User: How can a nanobody grip a site where charged side chains, which favor water, sit beside hydrophobic ones, which favor burial? The target is a GIY-YIG nuclease family protein from a Candidatus Bathyarchaeota archaeon.

Target: MKGVYVLMISVNRDIRINVGALGKINFDKGLYAYVGSGQNNLEKRIRRHLGKTKRKFWHIDYLLDSNHVRVVKFFQKDAEKPAECGIAERISLKGMPVDGFGSSDCKCKSHLFKIKDYQFFREFMQEST

Starting nanobody: QVQLVETGGGLVQPGGSLKLSCAASGSISDFSAVGWYRQAPGKQRELVATMLSASLPYSEDSVKGRFTISRDNAKNTVYLQMNSLKPEDTAVYYCNAVDLGRYGKDYWGQGTQVTVSS

Modelled complex:
């Protein structure tokens, strides 16, 4: 399936992580939203994020490798790739961006945001169980 | 503790069919994802098919059109329908489930052997 997704990520204490070329980034304890897309393999892309990853390829892989970080929920929507940045822009109205995180090829400032809660996504995305 | 138990493996001729079942000791409606993996002798374990809780089923290209994942929440069972089996499908098949509400915990079955041979 083609689509976009948002991972709900819990950081259970203040941590400092080396995120590849972005260098060392501080993450305050809290809830984060990460936006991505899968053009041919949305389900496989999400599945990869949910499992243990030994190889770090994307910025998100460095964050998810921490023992203090876990995915707690995801949302998905059948949509084309341009919707990824559109969703990121909607989240930016409600959350604090982690500058440069995951934004490689679009006008978006970030694809990772610290947020207060995820209720807003229930209005327009399919929620995981 | 959730336990997963696979059944339905066995010996089958090329072109044949098998249906694998994975019975869960807890409610599978609580899983964010369910899936089937396989491991052939001397190879790494690989994804065969997966189903996210809010999504259509997905199968890898090597089995697309031949294998279909499904689930029955009322029976707490995940299935893999395998058609047009080939010798290359010979492997141990593992059921997997992910429960995000419990620290993203993965559960694995013990596996069931599928052998495709004349």

Advisor: It has to cover the hydrophobic surface while leaving charges solvated or paired. All structures and binding effects here are computed, not measured. Numbering runs sequentially along each chain, with no antibody scheme.

Initially, binder L52 in CDR2 rests against target E43, I46 and F74, while binder L100 in CDR3 covers target L50 and the strand from V71 to F74. Binder Y37 and N96 hydrogen-bond to target R47, on a helix, and binder E60 pairs with target K44.

User: Does the variant with G35→W and L52→E improve binding?

Advisor: No, it is a large predicted regression. Binder G35 in CDR1 has no steady contact, whereas L52 covers a partly hydrophobic patch, and the variant has no reliable pose. Glutamate beside target E43 may be repelled, and tryptophan may crowd its neighbors, but their effects cannot be separated.

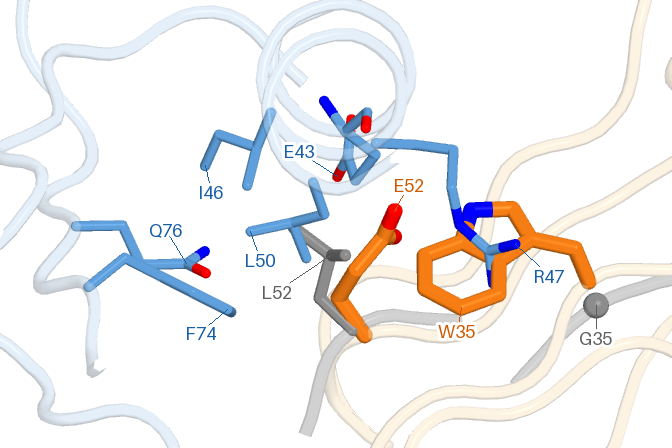
G35→W and L52→E are overlaid on the earlier pose, with old side chains gray, new ones orange and target residues, including E43, I46 and F74, blue. Throughout, dashed lines are the polar contacts of just the one model drawn; the text goes by what most predictions agree on, which may be fewer bonds.

User: In your view, does L100→P push affinity up or down?

Advisor: Neither, by prediction, so the starting design remains the current lead. Leucine lies along the target strand, with a backbone hydrogen bond to target R70. With proline the binder sits differently, and this position meets target V72 and Y118. The new pose may compensate for the lost contacts.

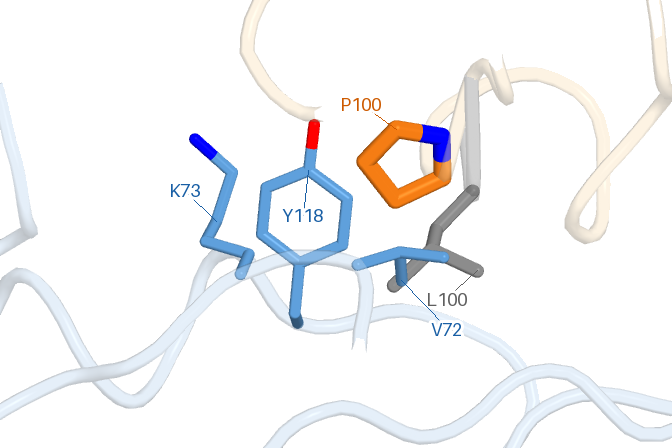
L100→P is shown in the new pose with target V72, K73 and Y118.

User: Should N96→G be avoided?

Advisor: Yes, predicted binding drops. Glycine lacks the amide with which this CDR3 asparagine can hydrogen-bond to target R47, and no convincing pose remains. Added loop flexibility could also contribute.

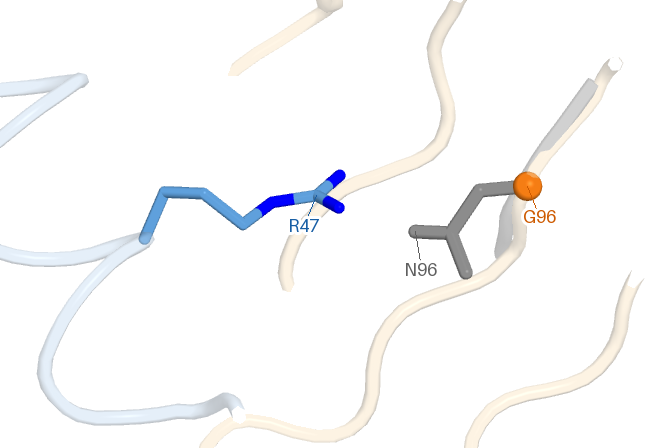
N96→G is overlaid on the earlier pose beside target R47.

User: Do L100→M and Y103→T sacrifice binding strength?

Advisor: Yes, computed strength falls, and the binder's placement becomes uncertain. Binder Y103 in CDR3 only grazes target R70, so replacing the well-packed L100 with flexible methionine is the likelier cause, though proline's neutral result argues for caution.

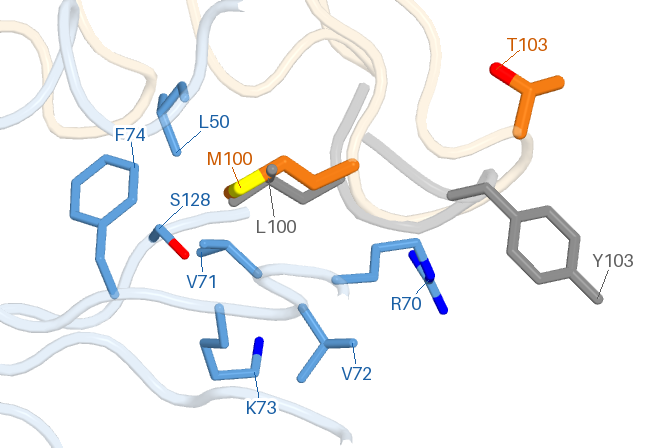
L100→M and Y103→T appear with target L50 and R70 through F74.

User: Tell me whether L52→H affects binding.

Advisor: It seems to: modelled binding weakens sharply, with no dependable pose. Histidine's polar ring probably suits target I46 and F74 less well than leucine's hydrocarbon branches.

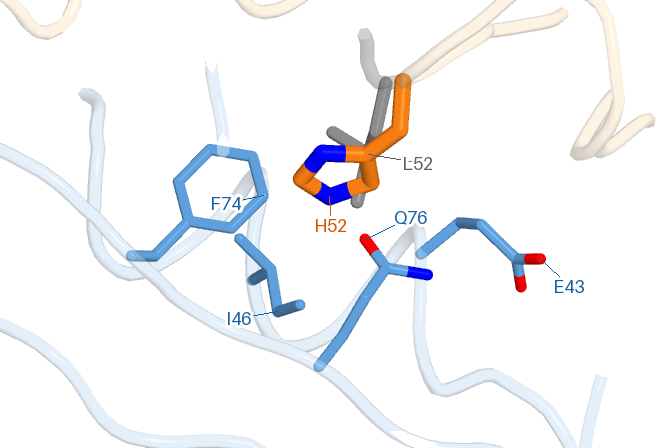
L52→H is overlaid on the earlier pose near target E43, I46 and F74.

User: Do V98→I and D106→E represent an improvement?

Advisor: Yes, a predicted improvement, and this variant becomes the current lead. In CDR3, V98 touches only target L50, while the larger isoleucine also reaches target R47 and G51. Binder D106 has no steady partner, but glutamate, one carbon longer, forms a salt bridge with target R47. Extra reach plausibly helps at either position. Binder L52 also gains contact with that arginine, while binder S32 and S53 lose hydrogen bonds to the backbone of target T129.

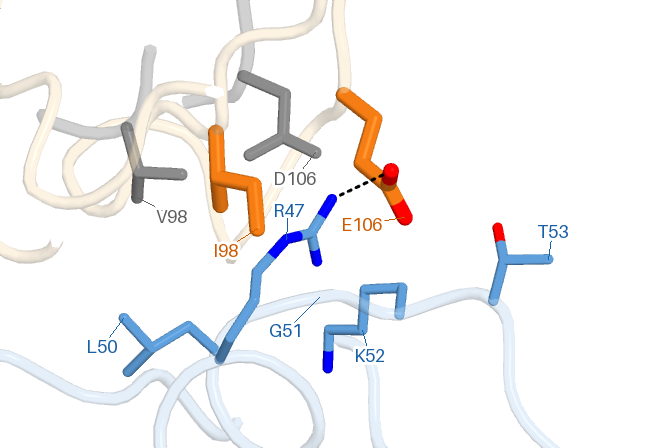
V98→I and D106→E appear with target R47, L50 and G51.

User: Does L52→Y move affinity up or down?

Advisor: Down, steeply, in the prediction. Leucine fits among target E43, I46, R47 and F74, whereas the tyrosine variant has no clear placement. Its ring may be too bulky for that space.

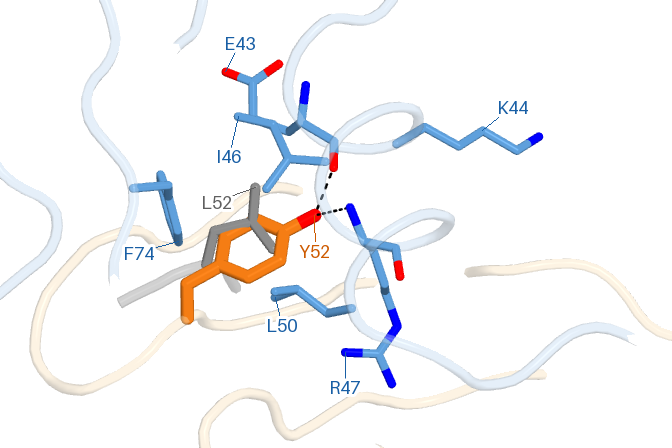
L52→Y appears with target E43, I46, R47 and F74.

User: Should A33→F with I98→S be avoided?

Advisor: Yes, expected binding drops greatly, and no trustworthy pose emerges. Binder A33 in CDR1 lightly brushes target R47 and L50, both of which binder I98 lies against. Phenylalanine might crowd that spot, while serine would remove hydrophobic cover.

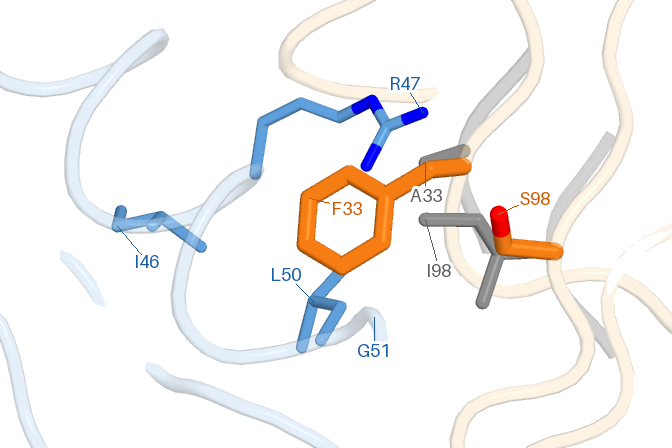
A33→F and I98→S are overlaid on the earlier pose near target R47, L50 and G51.

User: Do T50→D and Y103→L cost binding strength?

Advisor: Yes, a great deal by prediction, leaving the pose unresolved. Binder T50 in CDR2 rests on target R47. In the current lead, binder Y103 hydrogen-bonds to target N12 and lies along target N67 through R70. Aspartate could attract arginine, but burying its charge may cost more than it returns. Leucine also lacks tyrosine's hydroxyl, so either edit could matter.

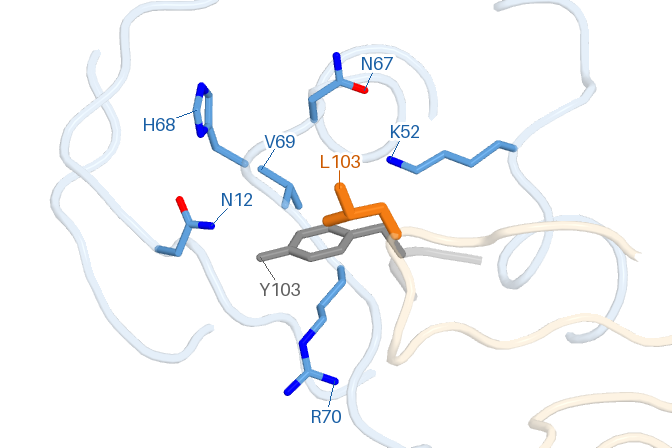
Y103→L is overlaid on the earlier pose near target N12 and N67 through R70.

User: Tell me whether S53→R and E106→D change how the nanobody binds.

Advisor: They seem to: computed binding is far weaker, without a reliable pose. Shortening binder E106 probably breaks its salt bridge to target R47. However, binder S53 in CDR2, which only skims target S128, gains bulk and charge that could also interfere.

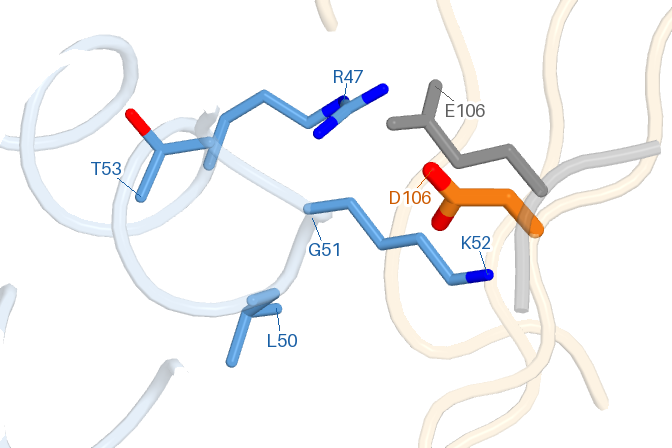
E106→D appears with target R47, L50 and K52.

User: Does the Y103→G variant bind any better?

Advisor: Yes, it is predicted to, and it becomes the current lead. Glycine gives up tyrosine's contacts with target N12 and N67 through V69, and scarcely reaches target R70. Meanwhile, binder S32 and S53 regain their hydrogen bonds to the backbone of target T129, and binder L100 picks up target V72. Removing the ring may let the loops settle more favorably.

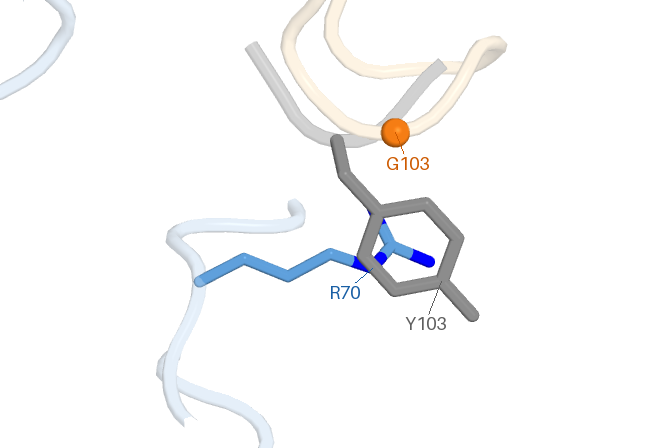
Y103→G is shown in the new pose beside target R70.

User: Which way does L52→G push affinity?

Advisor: Far down, as modelled, with no settled pose. Removing the side chain presumably leaves a gap where leucine meets target E43, I46, R47 and F74.

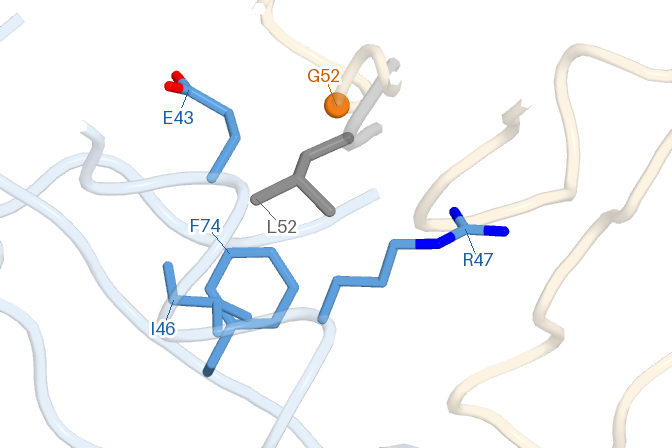
L52→G appears with target E43, I46, R47 and F74.

User: Should I avoid L52→F with S53→T?

Advisor: Yes, predicted binding drops heavily, and placement is uncertain. Phenylalanine is hydrophobic, but its flat ring may not fit leucine's place against target I46 and F74. Threonine's extra methyl could also disturb the hydrogen bond from binder S53 to target T129.

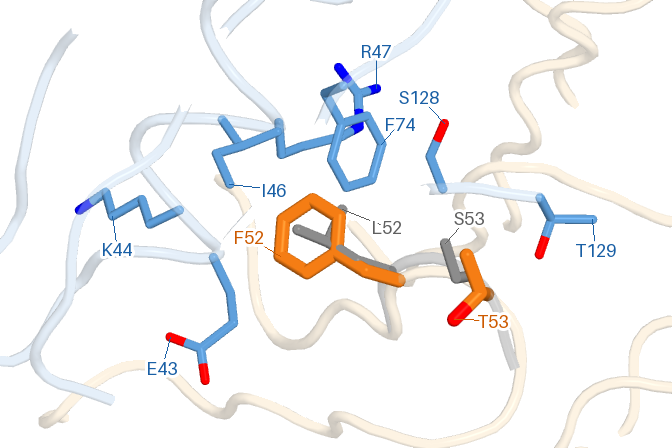
L52→F and S53→T are overlaid on the earlier pose near target I46, F74 and T129.

User: Does F31→Y sacrifice strength?

Advisor: Yes, the computed loss is large. This CDR1 position makes only glancing contact with target T129 before and after, so the contacts do not explain the result.

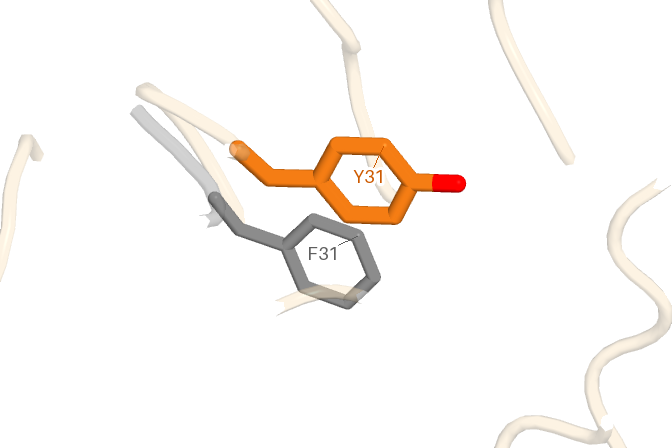
F31→Y is shown with no target residue close enough to draw.

User: Tell me whether Y58→R and I98→E affect binding.

Advisor: Apparently so: predicted binding weakens severely, with no credible pose. Binder Y58 in CDR2 lies against target N41, E43 and K44, and binder I98 against target R47 and L50. Both edits put charges where uncharged side chains pack, and nearby opposite charges may not repay the cost of shedding water.

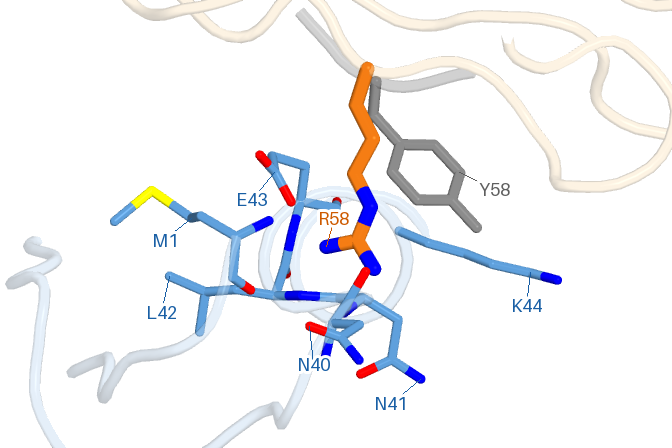
Y58→R is overlaid on the earlier pose near target N41, E43 and K44.

User: Is D30→S with P57→I an improvement?

Advisor: Yes, modelled binding improves, making this the current lead. Binder position 30 in CDR1 only brushes target T129, and position 57 in CDR2 only brushes target E43, before and after. Binder S32 and S53 again lose their hydrogen bonds to the target backbone, and binder E60 loses packing against target K44 but keeps the salt bridge. These contacts do not account for the gain.

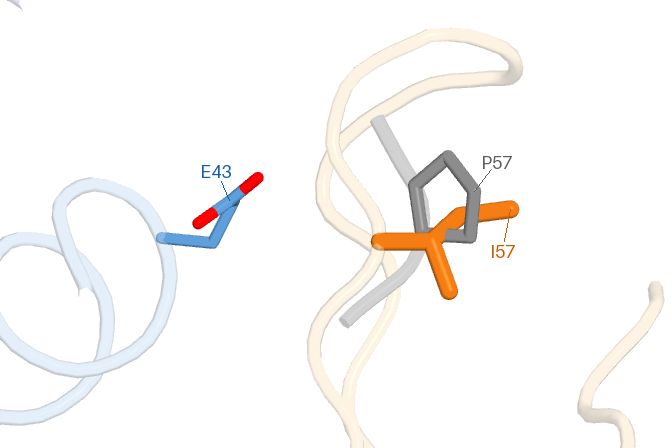
P57→I appears beside target E43.

User: Do L52→I and L56→D send affinity up or down?

Advisor: Down, by a wide predicted margin, and no firm pose remains. Isoleucine branches closer to the backbone than leucine and may fit target E43, I46 and F74 poorly. Binder L56 in CDR2 touches target M1, E43 and Q76, so aspartate there risks repulsion from that glutamate. Either edit could be responsible.

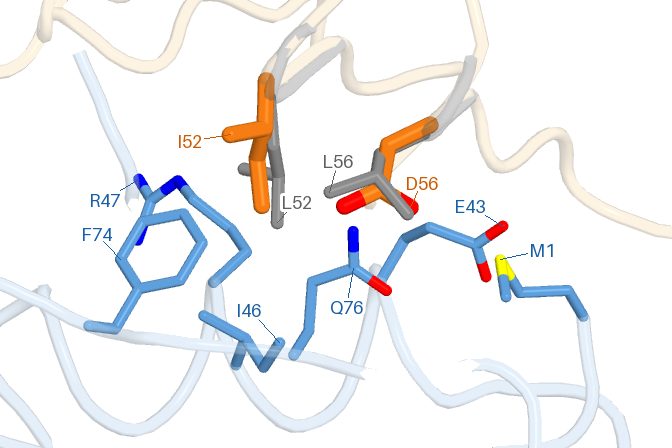
L52→I and L56→D are overlaid on the earlier pose near target M1, E43, I46, F74 and Q76.

User: Which design comes out best, and what does this target want?

Advisor: The best carries D30→S, P57→I, V98→I, Y103→G and D106→E. It is predicted to bind far better than the start, with moderate confidence in its interface.

Final nanobody: QVQLVETGGGLVQPGGSLKLSCAASGSISSFSAVGWYRQAPGKQRELVATMLSASLIYSEDSVKGRFTISRDNAKNTVYLQMNSLKPEDTAVYYCNAIDLGRGGKEYWGQGTQVTVSS

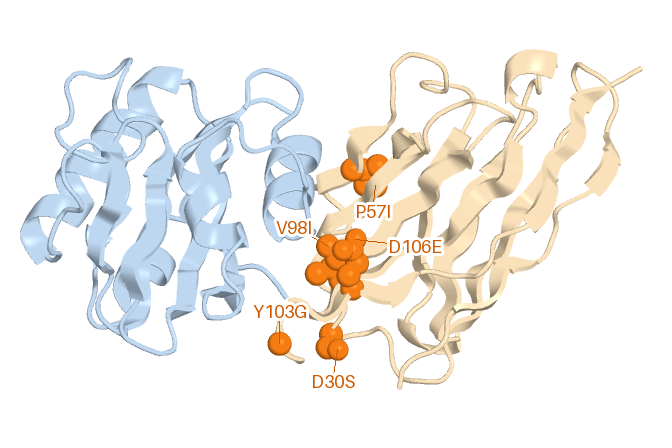
The final complex shows the target in pale blue and the binder in pale orange, with side chains that differ from the start as orange spheres.

The predictions favor aliphatic side chains over the hydrophobic surface: binder L52 against target I46 and F74, binder I98 against target R47 and L50, and binder L100 along the target strand. Binder L56 and Y58 extend the packing around target E43.

They also favor partners for the target's positive charges. Target R47 takes hydrogen bonds from binder Y37 and N96, packing from binder T50 and a salt bridge from binder E106. Target K44 pairs with E60 and rests against L47, both in the binder's framework. At binder position 103, glycine is preferred to tyrosine despite touching less.

Above all, the predictions argue against replacing binder L52, since every variant that does so fares far worse. They also disfavor the binder edits N96→G and F31→Y and, on the less direct evidence of paired edits, new charges at binder packing positions 50, 56, 58 and 98.